# Mutating a minibinder against a carrot H15 domain protein

The target was an H15 domain-containing protein from Daucus carota subsp. sativus.

Target sequence: MVLMMNAQPSNYKEPSRPSYEEMICQAISSLNNKNGSSSTAIAKFIQKHYGRLPNNSRKKLLGRLKKLVASNKLVRVKNSFKLPP

Starting binder: PMITIRELEKAIVALDDILDAPPANLKEVVAQVEAVAAEIDSAEPAEDSPRDRKDAKDLMAEYKGLVDQLKALVQ

This is the structural model for those sequences.
Amino acid sequence: MVLMMNAQPSNYKEPSRPSYEEMICQAISSLNNKNGSSSTAIAKFIQKHYGRLPNNSRKKLLGRLKKLVASNKLVRVKNSFKLPP
Amino acid sequence: PMITIRELEKAIVALDDILDAPPANLKEVVAQVEAVAAEIDSAEPAEDSPRDRKDAKDLMAEYKGLVDQLKALVQ
Repeated sequence: MVLMMNAQPSNYKEPSRPSYEEMICQAISSLNNKNGSSSTAIAKFIQKHYGRLPNNSRKKLLGRLKKLVASNKLVRVKNSFKLPP
Repeated sequence: PMITIRELEKAIVALDDILDAPPANLKEVVAQVEAVAAEIDSAEPAEDSPRDRKDAKDLMAEYKGLVDQLKALVQ
């Protein structure tokens, strides 16, 4: 019996954990703050739910948040971040 | 003196950069970072909400922890 597995192209991987972008969006959605979530709250959520991760410094988090806002995937209001409507 | 979350974030990013790639003049840089840490230690959060004041205090503590890491490299 041949097991029906996906061919493994060089860029395909088994699902394991989301990207940092997906982790940020999951954090904001799960925290569900009506006024948005702070970078500190997002950082704490990610550490609690995914543990210690590589490249998990405050610098890296803030850089990713900045890029997501610039690409309209997040909205920043003062010290809070929201998913777009 | 007052300090904002944005100012704290910039300070932490600058210190993360130093930790990622320590410069040749590290002892001089440590002295500068310690002076910034002293200014932060005497400052109050310039934020309006209790959440943001708490977050600012958490970032102030994070900065102090990063300073300790940097000082360990000078040993």

Nothing here was measured: the structures were predicted, and each outcome reflects how the model rated that variant's interface.

1. R6Y and E9Y in the binder's helix 1, with D58Q in helix 3, scored far below the starting design. E9 had hydrogen-bonded to target S39 and rested against L62, while D58 had paired with target K44. Removing R6's like charge near target R76 evidently did not compensate, and the model could not place the binder reliably.

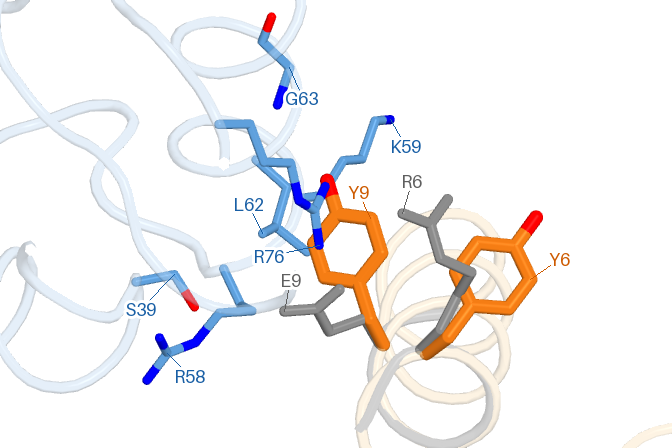
E9Y and R6Y overlaid on the earlier pose, with old side chains gray, new ones orange and target residues, including S39, L62 and R76, blue. Dashes in these pictures mark polar contacts in a single prediction; the text counts only contacts that most of the models share.

2. E9S, D17Y and D58A made binding far less likely, by the model. All three removed acids, which had engaged target S39, K59 and K44 respectively. No dependable complex emerged, but shedding so much negative charge plausibly suited this basic surface poorly.

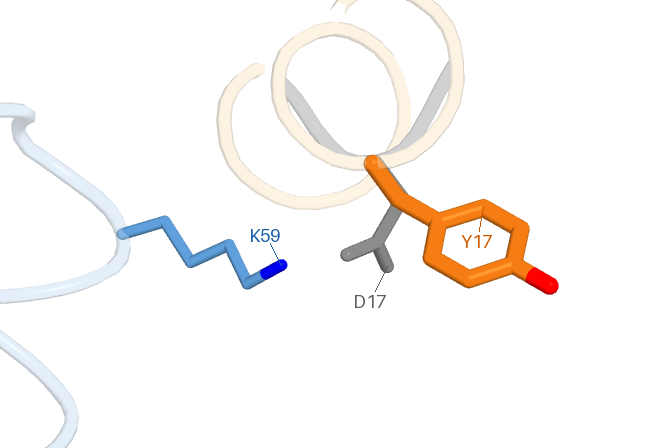
D17Y beside target K59, on the earlier pose.

3. The candidate carrying E9Q, E47S and R51N also fell far below the start. Binder E47, in a loop, had hydrogen-bonded to target N79, and R51, in helix 3, to target S80 and the N79 backbone. Shorter side chains might not have reached, but with the placement uncertain and E9 also neutralized, the cause stayed open.

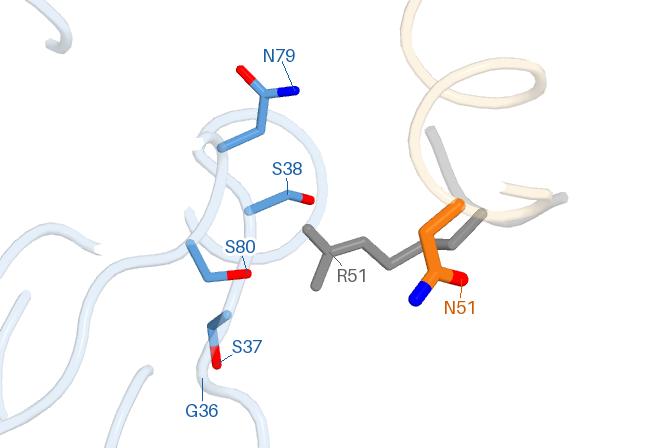
R51N on the earlier pose, near target S38, N79 and S80.

4. With D16S, D58S and L59Q, the binder scored far below the start. The old residues had met the target's K59 backbone, K44 and R58 respectively. Glutamine may have been a poor substitute for leucine against the arginine's aliphatic stem, though there was no trustworthy structure to check.

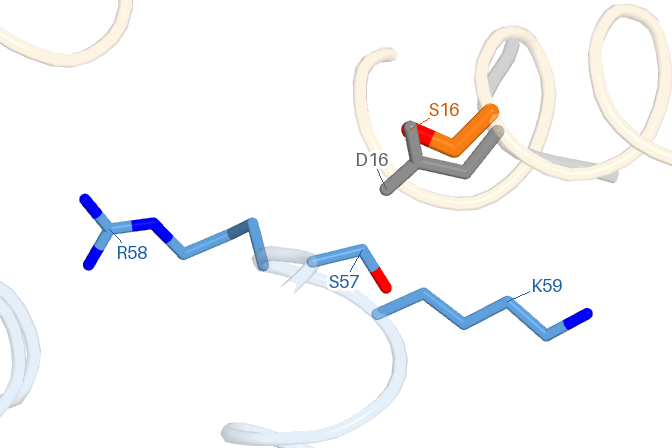
D16S near target R58 and K59, on the earlier pose.

5. Combining R6Y, R51K and D58P left predicted binding far less likely than at the start. Lysine kept R51's charge but offered fewer hydrogen-bond donors to target N79 and S80, and proline could have distorted helix 3. The binder's position was too uncertain to separate these possibilities.

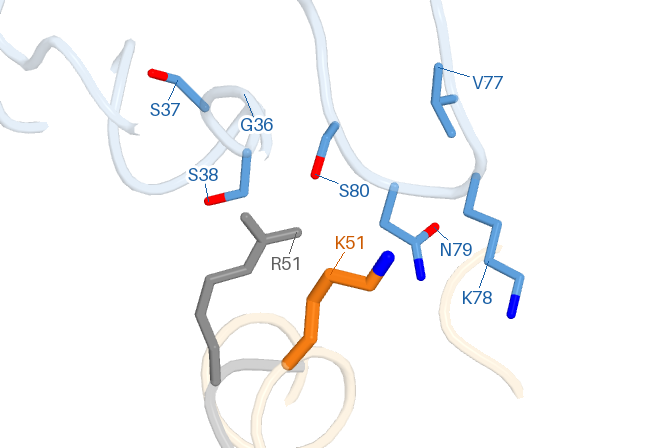
R51K overlaid on the earlier pose, by target S38, N79 and S80.

6. I5V, R6Q and D16S, all in helix 1, scored above the start and were carried forward. V5 still lay against target N79, and S16 against target K59, though without the backbone hydrogen bond. Q6 only grazed the target, but the positive charge near target R76 was gone, and binder E9 gained a salt bridge to that arginine. Relief of repulsion was a reasonable explanation, although no mutation was tested alone.

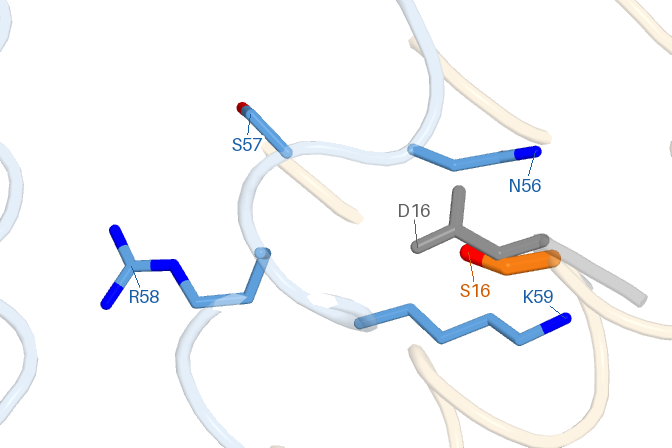
D16S with target N56, S57, R58 and K59.

7. D55S, D58E and L59D, all in helix 3, scored far below the best design so far. D55 had hydrogen-bonded to target S38 and leaned on T40, and binder L59 had lain against target R58. Aspartate might seem a natural partner for arginine, but it gave up leucine's nonpolar surface. The model settled on no clear arrangement.

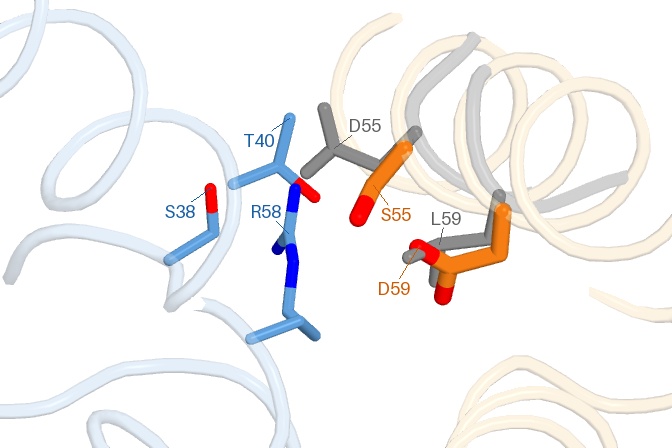
D55S and L59D on the earlier pose, facing target S38, T40 and R58.

8. By the model, a candidate with D17E, D52L and L59V was far less likely to bind. Leucine could not reproduce D52's hydrogen bond to target N79, while the other mutations altered the reach toward target K59 and R58. Any could have mattered, as the new contacts were unresolved.

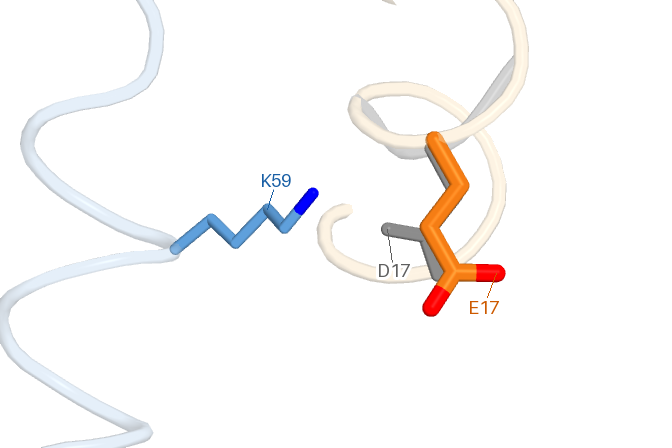
D17E and target K59, using the earlier pose.

9. E9S, V13D and D52N together landed far below the best design so far. Serine was probably too short to replace E9 among target S39, L62 and R76, and aspartate put a charge where V13 had offered nonpolar contact to target K59. The complex could not be modelled with confidence.

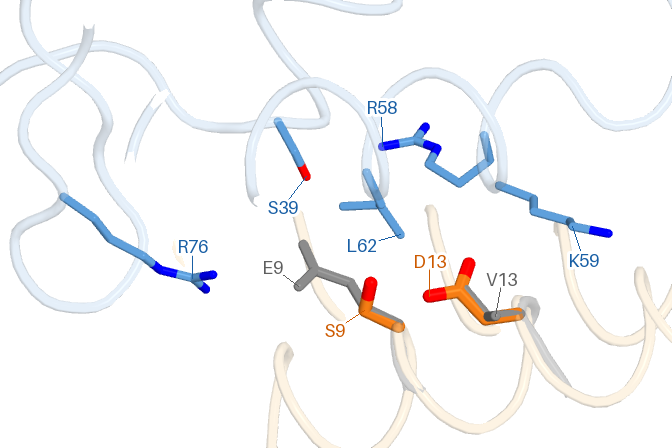
E9S and V13D on the earlier pose, with target S39, K59, L62 and R76.

10. Predicted binding dropped steeply with D20L, R51K and D55N. Leucine could keep neither D20's salt bridge to target K59 nor its hydrogen bond to N56. The other two mutations, though conservative, may have disturbed the hydrogen bonding around the target's S38 loop. No reliable placement was found.

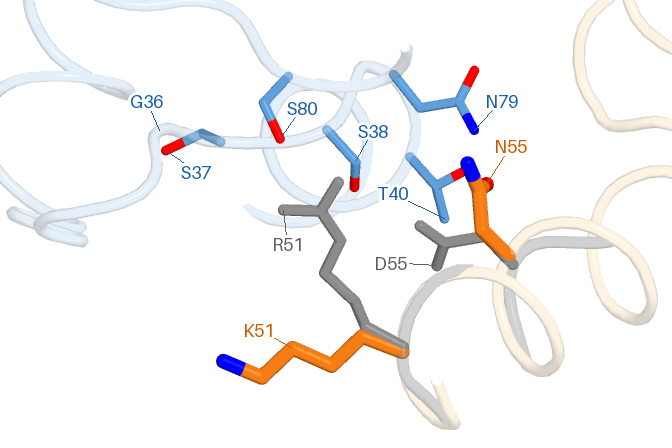
R51K and D55N near target S38, T40 and N79, on the earlier pose.

11. A21N, K57L and D58I scored above the best design so far and were kept. Binder positions 21, in a loop, and 57, in helix 3, made no lasting target contact before or after. I58 exchanged the salt bridge with target K44 for packing against T40, whose methyl group could suit a nonpolar neighbour. Elsewhere, hydrogen bonds from E47 to target N79 and from R51 to the target G36 backbone disappeared, as did E62's packing against target R58. The contacts therefore explained the gain only partly.

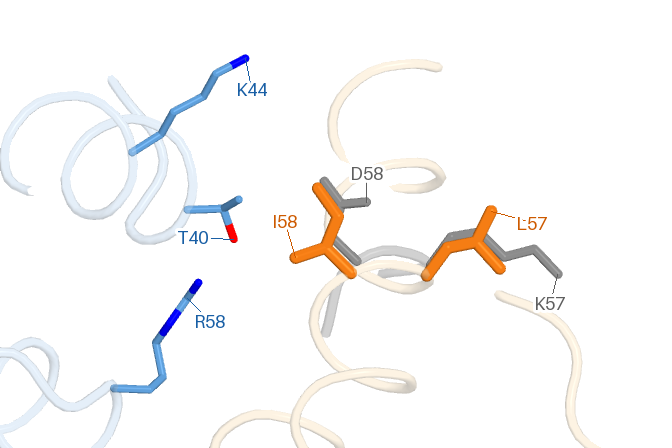
D58I and K57L with target T40, K44 and R58.

12. D17Q, D52Y and D55H scored far below candidate 11, now the best design so far. The mutations removed the acid paired with target K59 and put rings where two aspartates had hydrogen-bonded to target N79 and S38. Lost charge and crowding were both plausible, but the model gave no firm geometry.

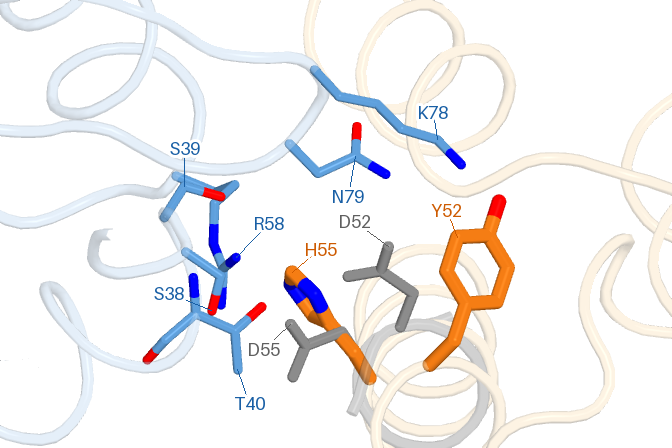
D55H and D52Y on the earlier pose, beside target S38, T40 and N79.

13. The model judged I12R, D20E and E47P far less likely to bind. I12 had packed against target R58, so arginine there risked repulsion. D20E kept the charge facing target K59, and E47 had by then only brushed the target. That made I12R the likeliest culprit, without a dependable structure to confirm it.

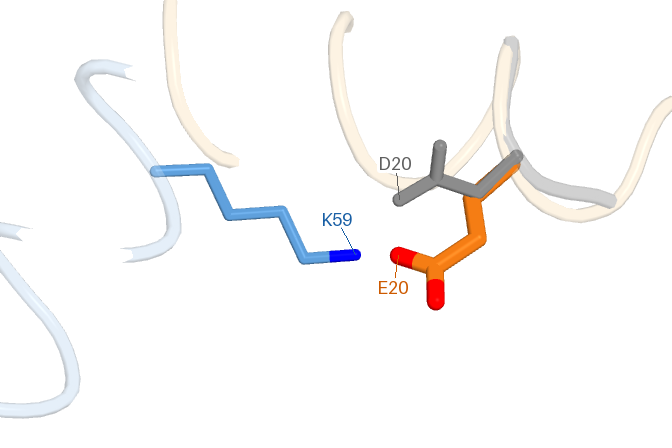
D20E opposite target K59, on the earlier pose.

14. Combining I12R with V13Y and R51N also scored far below the best design so far. Two compact nonpolar residues that had touched target R58 and K59 became larger and more polar, and R51 was shortened. The binding mode was uncertain, but the result again fitted a poor tolerance for arginine at binder position 12.

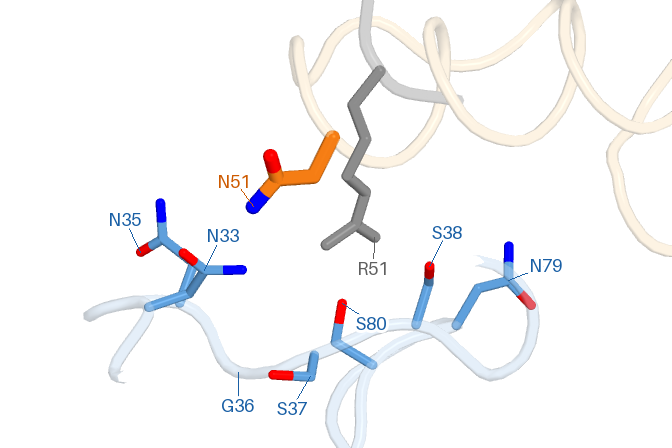
R51N with target G36, S38, N79 and S80.

15. Q6R, D55F and I58Y made modelled binding far less likely. Arginine restored the positive charge near target R76, and phenylalanine could not supply D55's hydrogen bond to target S38. Two aromatic rings may also have overfilled the space by target T40, although their positions could not be trusted.

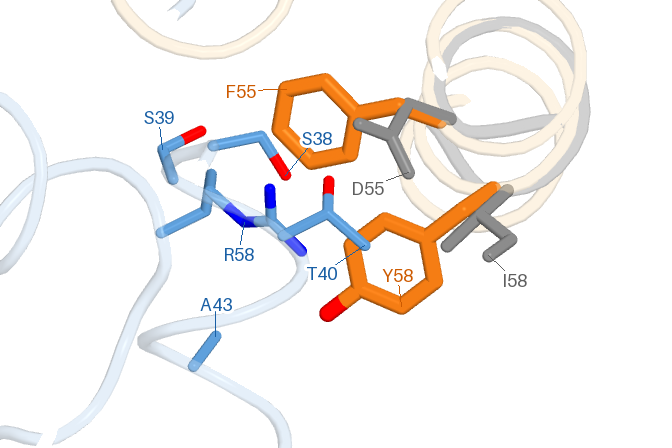
D55F and I58Y around target S38 and T40, on the earlier pose.

16. V5Y, E47Y and R51H came in far below the best design so far. Y5 stayed against target N79 and added hydrogen bonds to S39 and T40. However, neither Y47 nor H51 held a steady contact, and binder D52 lost its hydrogen bond and packing with target N79. The new bonds apparently did not repay that disruption.

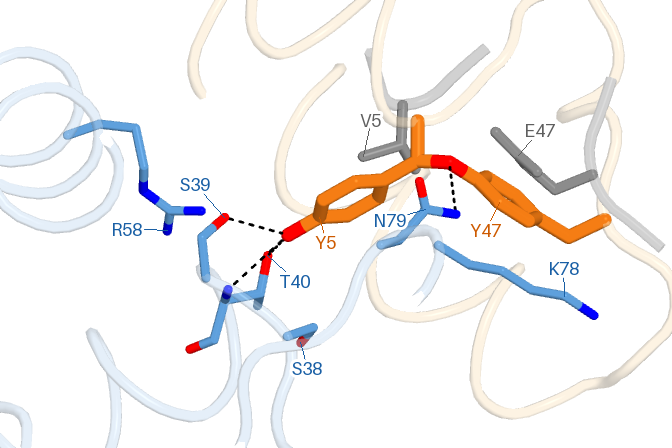
V5Y and E47Y with target S39, T40 and N79.

17. V5N, S16H and R51N scored about level with the best design so far and were not adopted. N5 scarcely reached target N79, N51 had no stable partner, and binder L59 left target R58. In return, H16 lay against target N56 as well as K59, while binder Q6, V13 and E47 picked up target R76, L62 and N79 respectively. The gains seemed to offset the losses, so R51 was replaceable in this setting.

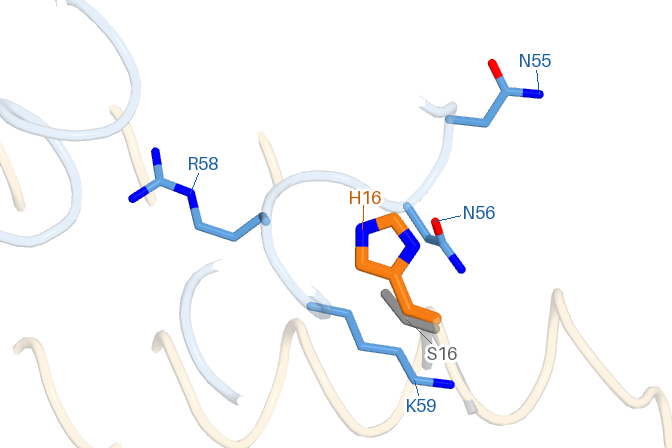
S16H with target N55, N56, R58 and K59.

The best design overall was candidate 11, which carried I5V, R6Q, D16S, A21N, K57L and D58I. It scored far above the start, with a confidently predicted interface.

Final binder: PMITVQELEKAIVALSDILDNPPANLKEVVAQVEAVAAEIDSAEPAEDSPRDRKDALILMAEYKGLVDQLKALVQ

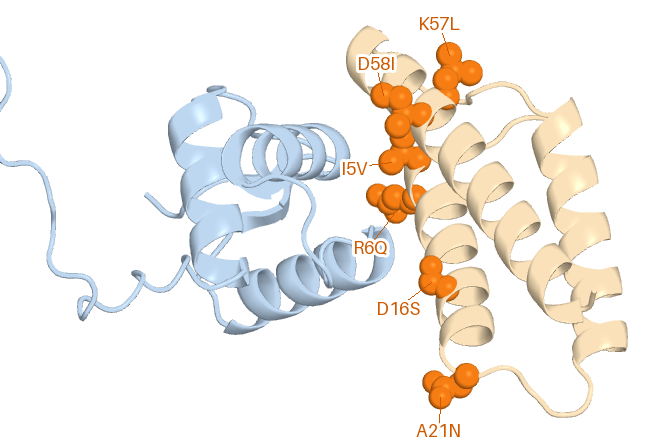
The final complex, with the target pale blue, the binder pale orange and side chains that differ from the start as orange spheres.

The predictions favored a binder that met the target's basic residues with both acids and compact nonpolar side chains. On helix 1, that meant D17 and D20 pairing with target K59, I12 and V13 lying against target R58 and K59, and E9 reaching target S39 and L62. On helix 3, L59 and E62 shared target R58, while R51, D52 and D55 supplied hydrogen bonds around target S38, N79 and S80.

The gains came with a neutral residue at binder position 6 and isoleucine at 58, although mutations always came in groups, so individual effects remained inferences. The predictions argued against positive charge facing target R58 or R76, against replacing the binder's acids at 9, 17, 52 and 55, and against aromatic bulk at 52, 55 and 58.